Reading the interface between a minibinder and a gluconate 2-dehydrogenase subunit 3 family protein

The target was a gluconate 2-dehydrogenase subunit 3 family protein from a Terriglobia bacterium, possibly just one domain of it. Its binding site combined largely hydrophobic helical surfaces with loops offering charged side chains and backbone groups.

Target sequence: MNLTRRDWILAAACWTEALRAQAGQRFAWFEPSMAAEIEAIAATIIPDDETPGAGQAGVIRFIDQALAGYDADKRELYHRGLADTQMRRAELFPGSTSIASLAPDQRIRLLQAMEDSEFFRQVRFHTILGFLGHPMHGGNRGGAGWKLLGIDYAMHYEPPFGYYDAEQAPGDAK

Starting binder, 74 residues: EELSEENKEILEEYSEEFERDLQASLKILETKMKKNAPNKFLITQEDIDEATEELEKRFEEDKEEFKEFLLENQ

This is the structural model for those sequences.
């Protein structure tokens, strides 16, 4: 190996990215309409304010990659849980068409009604995990926190990452 | 088979960087919780602690893998 000690620390702690194909806006697992609904849930759990919340942090991308990979066994929970939540939404807010189109206080009321569900607890856990590991908070440069969670993501941290082929961190080639 | 002193320092720096990063993220989230607590914050400290524990667990697993790499290359 010809890397300096510093180069090795950076390679192991920060993957630079690897990154994704040209169509970086496409989801690895989600259908777009489902992603929009889950994103609305995540953004209600950790709202944007004077600092970014889960929405501006792009936590939906973390959840997408988790469900595409290491948490693939939660896919069915997300499908059924979202369907149940949409039924609850229609009961609480007749005339509404989606979670994403609800007013913020309506989304809070909906999620409080679903608070004990396995689905909401899973989305909440994924949302907090993705938020804590996000590089925009200053400490997780290059997406190191998301790499630790098994996510190969730098798109949110850099210009559209799909301009070159996605890569793994040097020490963790797939 | 023991790490060299240099490689022990590399692992220590790796751990220190993780802890700084985690504490920076936690500070932001805790500030949001305090700001929003009276109205509608849908998470509790227990929820944050659970996610933090998972992140720390994954870090320890990655650190062990990195240690194995360092051992193989010293």
């Amino acid at each position: 190996m010809n890397l300096t000690r510093r180069d090795w620390i950076l390679a192991a702690a920060c993957w630079t990215e690897a990154l994704r194909a040209q169509a970086g806006q496409r989801f690895a697992w989600f259908e777009p309409s489902m992603a929009a609904e889950i994103e609305a849930i995540a953004a209600t759990i950790i709202p944007d304010d004077e600092t970014p919340g889960a929405g501006q942090a792009g936590v939906i991308r973390f959840i997408d990659q988790a469900l595409a990979g290491y948490d693939a066994d939660k896919r069915e929970l997300y499908h059924r849980g979202l369907a149940d939540t949409q039924m609850r939404r229609a009961e609480l807010f007749p005339g509404s068409t989606s979670i994403a189109s609800l007013a913020p206080d309506q989304r809070i009321r909906l999620l409080q009604a679903m608070e004990d569900s396995e689905f909401f607890r899973q989305v909440r856990f994924h949302t907090i995990l993705g938020f804590l590991g996000h590089p925009m908070h200053g400490g997780n440069r290059g997406g190191a926190g998301w790499k630790l969670l098994g996510i190969d993501y730098a798109m949110h941290y850099e210009p559209p990452f799909g301009y070159y082929d996605a890569e793994q961190a040097p020490g963790d080639a797939k | 088979e023991e790490l060299s002193e240099e490689n022990k320092e590399i692992l220590e720096e790796y751990s220190e960087e993780f802890e700084r990063d985690l504490q920076a993220s936690l500070k932001i989230l805790e500030t949001k919780m305090k700001k929003n607590a009276p109205n509608k914050f849908l998470i509790t400290q227990e929820d944050i602690d659970e996610a933090t524990e998972e992140l720390e667990k994954r870090f320890e697993e990655d650190k062990e893998e990195f240690k194995e790499f360092l051992l193989e290359n010293q």

The binder approached the site with two helices and their connecting loop. All structures and outcomes came from computer prediction, with nothing measured. Each design introduced binder mutations into the best design so far, called the reference, and was compared with it.

1. After S25N, the predicted affinity was higher. In the binder's first helix, Ser25 had hydrogen-bonded to the backbone of target Leu132. Asn25 kept that bond and also reached the backbone of target Phe131 and His134, though it gave up contact with His137. The pose shifted, and binder Arg58 formed a salt bridge with target Asp71. An amide can both donate and accept hydrogen bonds, which probably suited this stretch of backbone. This design became the reference.

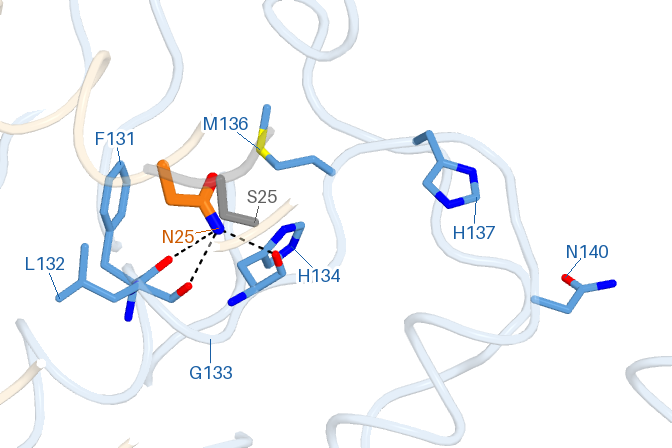
S25N beside target Phe131, Leu132 and His134, with the old side chain gray, the new one orange and target residues blue. The close-ups each come from a single predicted structure, whose polar contacts are dashed; the text counts only contacts that most of the models share.

2. By the model's reckoning, the R58Y variant bound about as well as the reference. Arg58, in the binder's second helix, had rested against target Tyr70 and paired with Asp71, whereas tyrosine found no lasting partner. The salt bridge therefore seemed dispensable. The reference was kept.

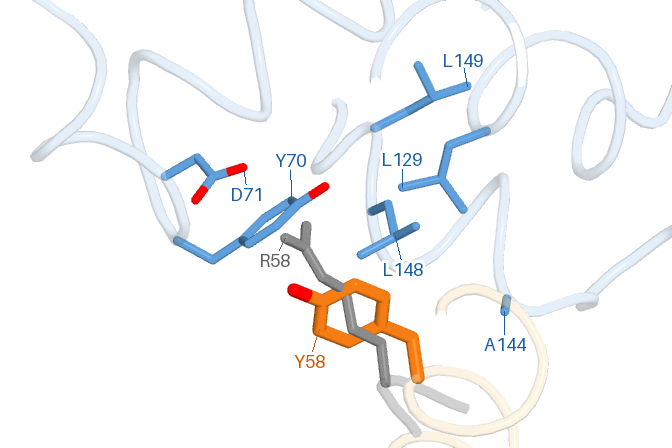
R58Y near target Tyr70, Asp71 and Leu129.

3. For K32D+I48M, the prediction was looser binding. Lys32, in the binder's first helix, had lain against target Ile46 and Thr51, hydrogen-bonded to the backbone of Pro47, Thr51 and Pro52, and formed a salt bridge with Asp49. Aspartate kept only a hydrogen bond to the Thr51 side chain. Binder position 48 was marginal with either residue. A short, negative side chain was probably ill suited to this acidic target loop, though neither mutation was tested alone. The pair was dropped.

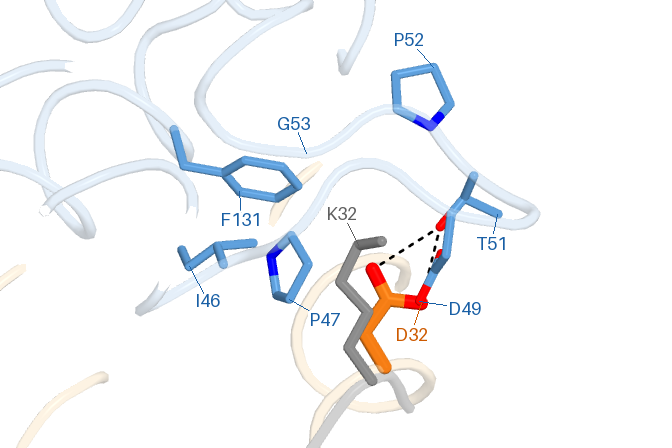
K32D at the target loop containing Pro47, Asp49, Thr51 and Pro52.

4. With N25Q+E61S introduced, modelled binding stayed about the same. The longer Gln25 kept the backbone hydrogen bond to target Phe131, lost those to Leu132 and His134, and leaned on Pro135. Binder Ser61 lost a faint contact with target Tyr70. New contacts in the shifted pose, including binder Leu22 with target Leu132, may have compensated. Neither mutation was retained.

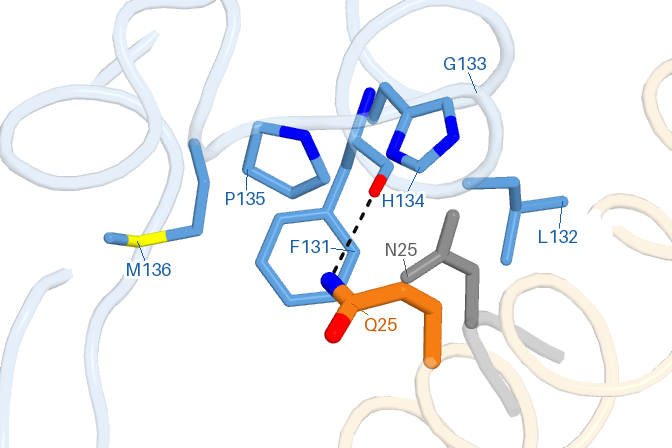
N25Q beside target Phe131, Leu132, His134 and Pro135.

5. After E17T, the computed affinity was essentially unchanged. In the reference, binder Glu17 only grazed target Gly142 from the first helix, and threonine made no persistent contact. There was apparently little to lose, and the reference stood.

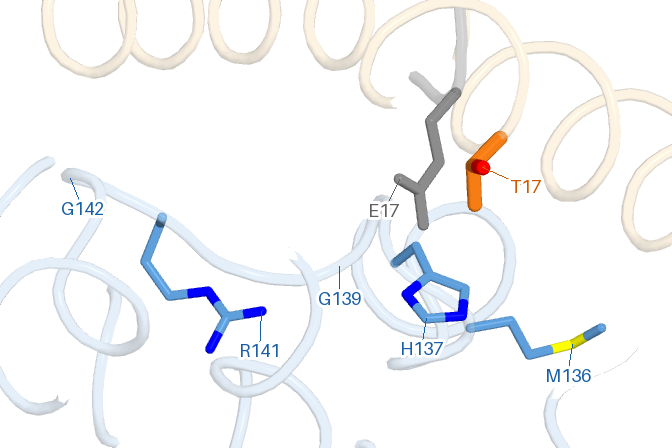
E17T near target Arg141 and Gly142.

6. The model rated the Y14T variant on a par with the reference. Tyr14, in the binder's first helix, had no regular target partner, and threonine merely brushed target Gly145. The aromatic ring seemed unnecessary for the interface, but replacing it brought no advantage, so Tyr14 stayed.

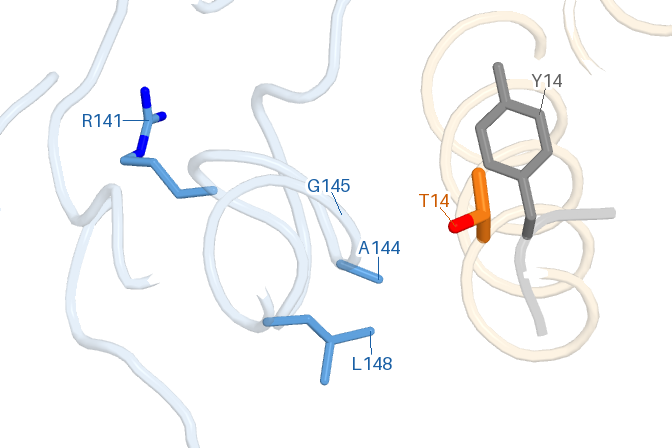
Y14T near target Ala144, Gly145 and Leu148.

7. For F59Y, looser binding was predicted. Neither ring made sustained target contact from the binder's second helix. The pose shifted, however: binder Leu42 lost target Phe120 and its backbone hydrogen bond to Arg124, while binder Ile43 lost target Ile128. The local contacts did not explain why an added hydroxyl should do this. The mutation was discarded.

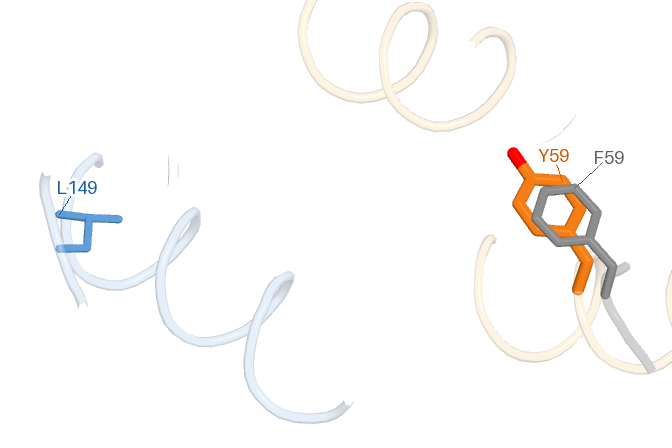
F59Y near target Leu149.

8. With L22I+D62E in place, predicted binding held about level. Binder residue 22 skimmed target Leu132 as either isomer. In the second helix, the longer Glu62 reached target Ala12, which aspartate had not. These conservative changes apparently added too little to matter and were not kept.

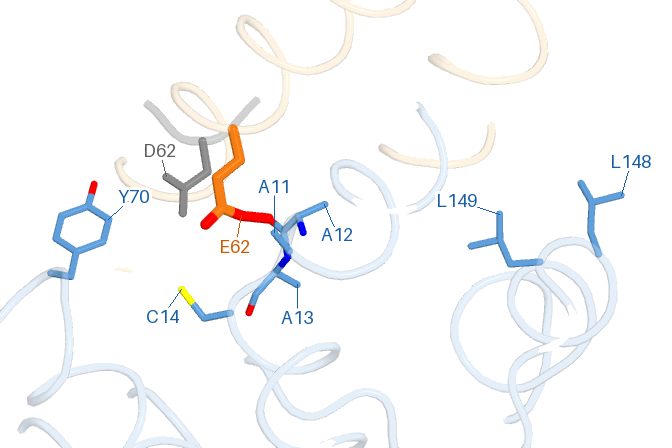
D62E near target Ala11, Ala12 and Ala13.

9. After D47P, the modelled affinity was much the same. Asp47, early in the binder's second helix, had formed a salt bridge with target Arg124. Proline lost the charge pairing but lay against Arg124 and Ile128, and binder Phe41 settled onto target Ile108 and Leu111. Nonpolar contact may have offset the loss, and proline is often tolerated near the start of a helix. The reference remained.

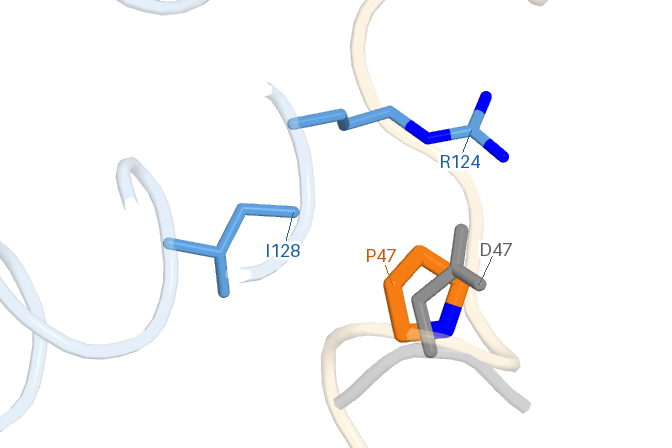
D47P beside target Arg124 and Ile128.

10. By the model's estimate, the K32A+E54W variant was a weaker binder than the reference. Ala32 lost the whole polar network of the lysine and scarcely reached target Thr51. In the second helix, Trp54 kept the glutamate's contacts with target Phe125 and Leu129 and added Tyr70, while binder Arg58 lost Tyr70. As in design 3, removing Lys32 was the likely cost, although the bulky tryptophan could have contributed. Both mutations were dropped.

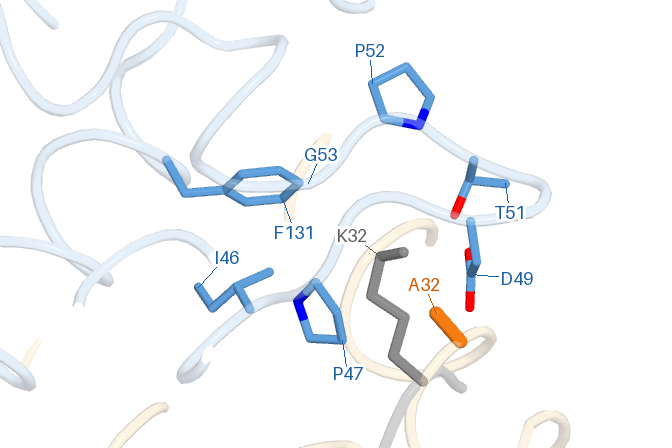
K32A near target Ile46, Asp49 and Thr51.

11. For Y14H+L55Y, the model predicted a looser hold on the target. Binder position 14 remained out of contact. Leu55, in the binder's second helix, had sat on target Leu129, Leu132 and Gly133. Tyrosine left Leu129 and extended to Gly145, Leu148 and Leu149, and binder Arg58 lost its salt bridge. The larger ring may have disturbed the seating of the helix despite its wider reach, but its effect was not isolated. The reference was kept.

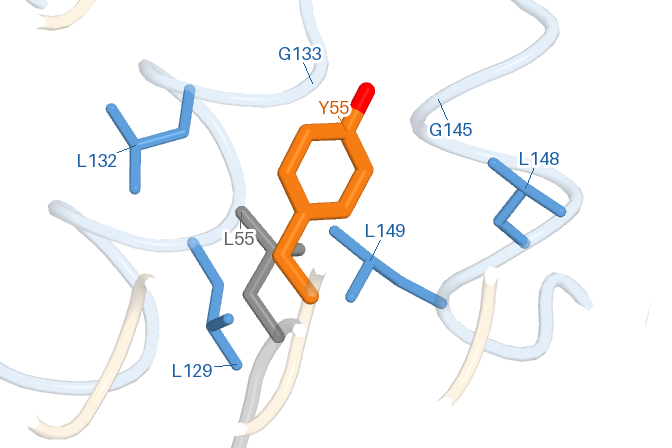
L55Y among target Leu129, Leu132, Leu148 and Leu149.

12. When D21Q was introduced, computed binding stayed about the same. Both side chains made only glancing contact with target His134 and Pro135 from the binder's first helix. The charge seemed unimportant at this edge of the site, and Asp21 stayed.

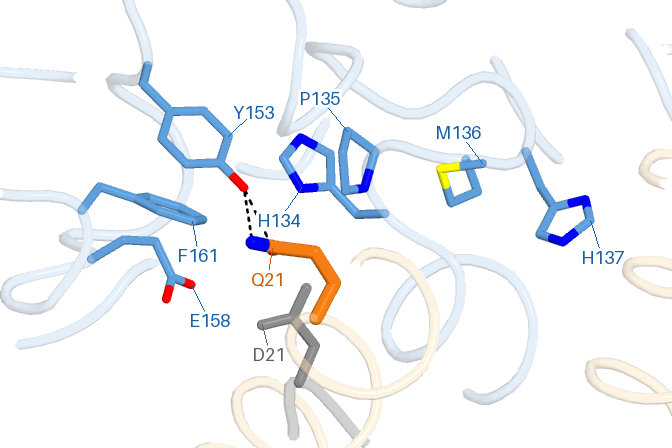
D21Q near target His134 and Pro135.

13. After E6M, the predicted affinity was about the same. This position near the binder's amino terminus had no stable target contact before or after, so the more hydrophobic methionine presumably had nothing to bury itself against. It was not carried forward.

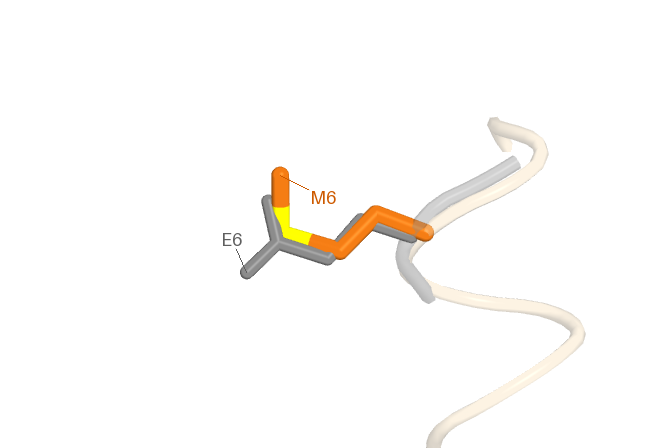
E6M, with the old binder overlaid on the new pose and no target residue close enough to draw.

14. The model judged the F41H+L42H variant as good a binder as the reference. In the binder's loop, Phe41 had only brushed target Gln112, Glu115 and Arg124, and His41 lost those contacts. His42 gave up the leucine's contact with target Phe120 but preserved the backbone hydrogen bond to Arg124. That may have sufficed to hold the loop in place. The reference was unchanged.

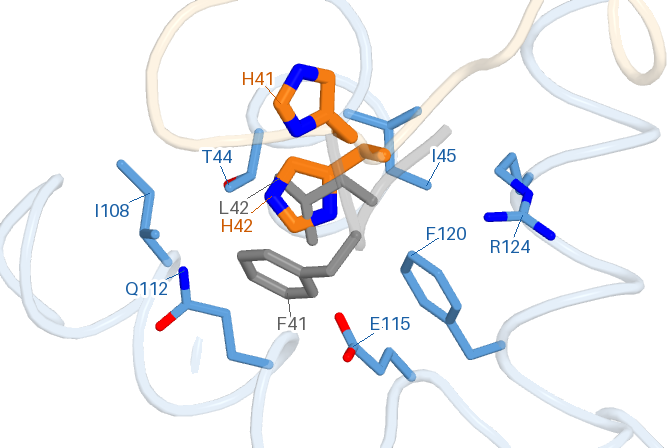
L42H+F41H near target Gln112, Glu115, Phe120 and Arg124.

15. For N25S+L42A, the prediction was far looser binding. Binder Ser25 reversed design 1, giving up the backbone bonds to target Phe131 and His134. In the binder's loop, Ala42 lost both target Phe120 and the backbone bond to Arg124. The reversal probably explained part of the drop, and alanine may have been too small to seat the loop where leucine and histidine could. The pair was discarded.

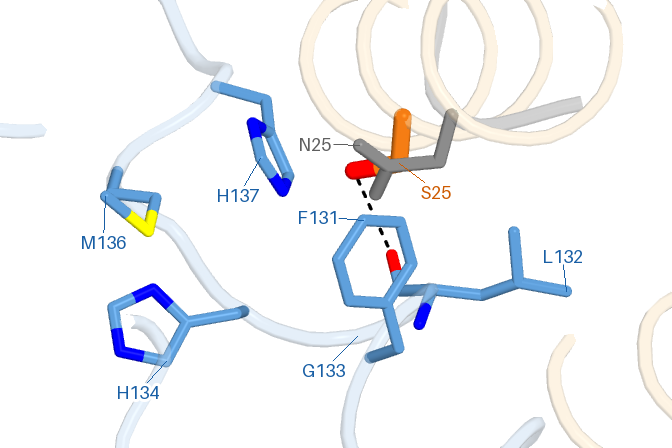
N25S beside target Phe131, Leu132, His134 and His137.

16. With E54I+F59I, modelled binding was roughly unchanged. Binder Ile54 covered target Phe125 and Leu129 as glutamate had, suggesting that this patch needed the side chain's carbon atoms rather than its charge. Binder position 59 stayed out of contact. The loop lost the same contacts as in design 7, so those losses alone did not account for that earlier result. Neither mutation was kept.

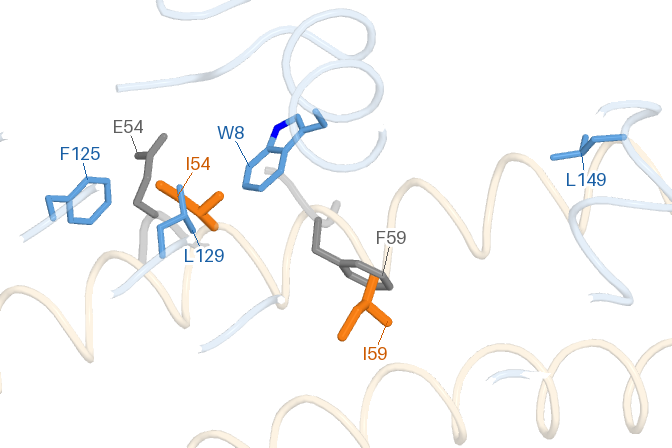
E54I+F59I near target Phe125, Leu129 and Leu149.

17. After I43E, the predicted affinity was far lower. Ile43, in the binder's loop, had nestled among target Ile45, Ile46, Arg124 and Ile128. Glutamate held none of these contacts, and neighbouring binder Leu42 lost its own as the pose shifted. Burying a carboxylate among isoleucines was probably too costly, even with an arginine nearby. The reference stood.

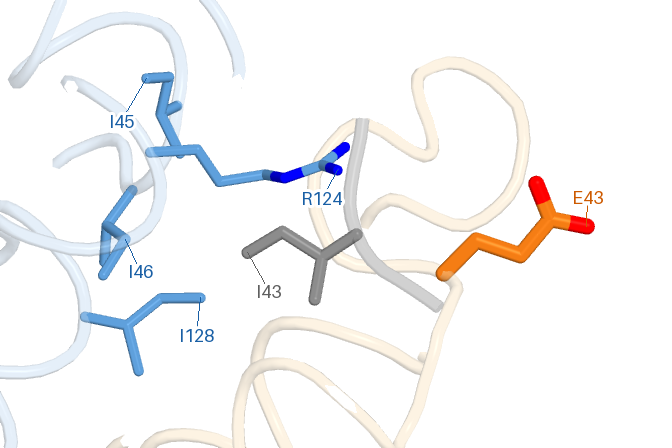
I43E by target Ile45, Ile46, Arg124 and Ile128.

18. By the model's reckoning, the L42F+E65L variant bound more strongly than the reference. Binder Phe42 kept the contact with target Phe120 and the backbone bond to Arg124, and added Ile108, Leu111, Gln112 and Glu115. Binder Lys40 also came to rest on target Ile108 and Gln112. In the second helix, Leu65 only grazed target Asp7 and Trp8, where glutamate had made no lasting contact. Fuller filling of the pocket by the ring was the likelier cause, though the mutations were not separated. This design became the reference.

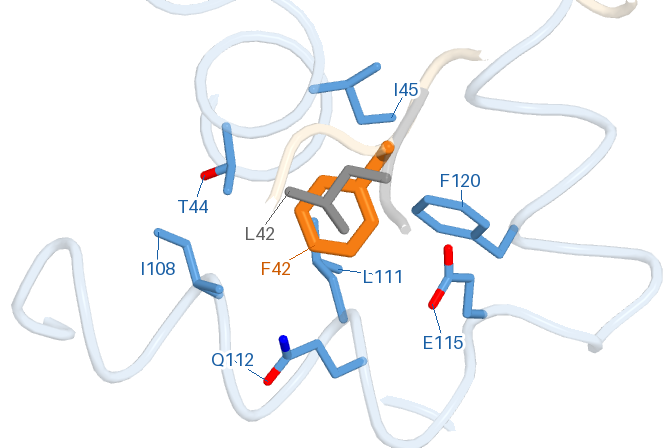
L42F among target Ile108, Leu111, Gln112, Glu115 and Phe120.

The best design overall was design 18, carrying S25N+L42F+E65L. Its predicted binding was far better than that of the starting binder, and its interface was modelled with confidence.

Final sequence: EELSEENKEILEEYSEEFERDLQANLKILETKMKKNAPNKFFITQEDIDEATEELEKRFEEDKELFKEFLLENQ

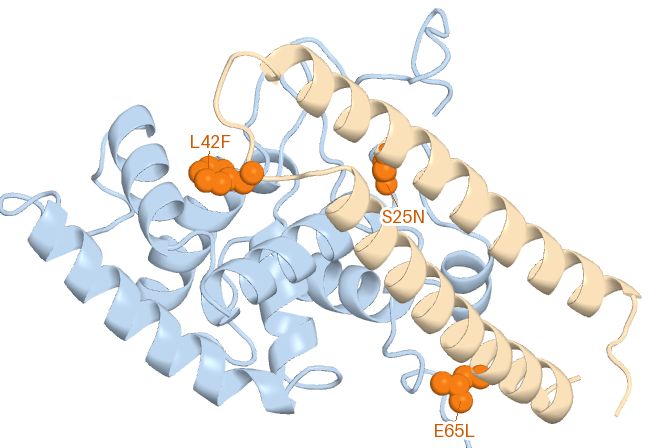
The final complex, with the target pale blue, the binder pale orange and the side chains that differ from the start as orange spheres.

For this target, the predictions favored a binder with hydrophobic anchors in its loop and well-placed polar groups on its first helix. Ile43 suited the cluster of target Ile45, Ile46 and Ile128. Phe42 filled the pocket by target Ile108, Leu111 and Phe120, although it was tested only together with Leu65. Asn25 offered an amide to the target backbone around Leu132, and the long, positive Lys32 matched the target's Asp49 loop. Leu55 fitted against target Leu129 and Leu132.

The predictions argued most clearly against glutamate at binder position 43, and also against tyrosine at 59. With less certainty, because the mutations came in pairs, they disfavored alanine at 42, short side chains at 32 and tyrosine at 55. The substitutions tried singly at binder positions 6, 14, 17, 21, 47 and 58 made little predicted difference, even where they removed a salt bridge.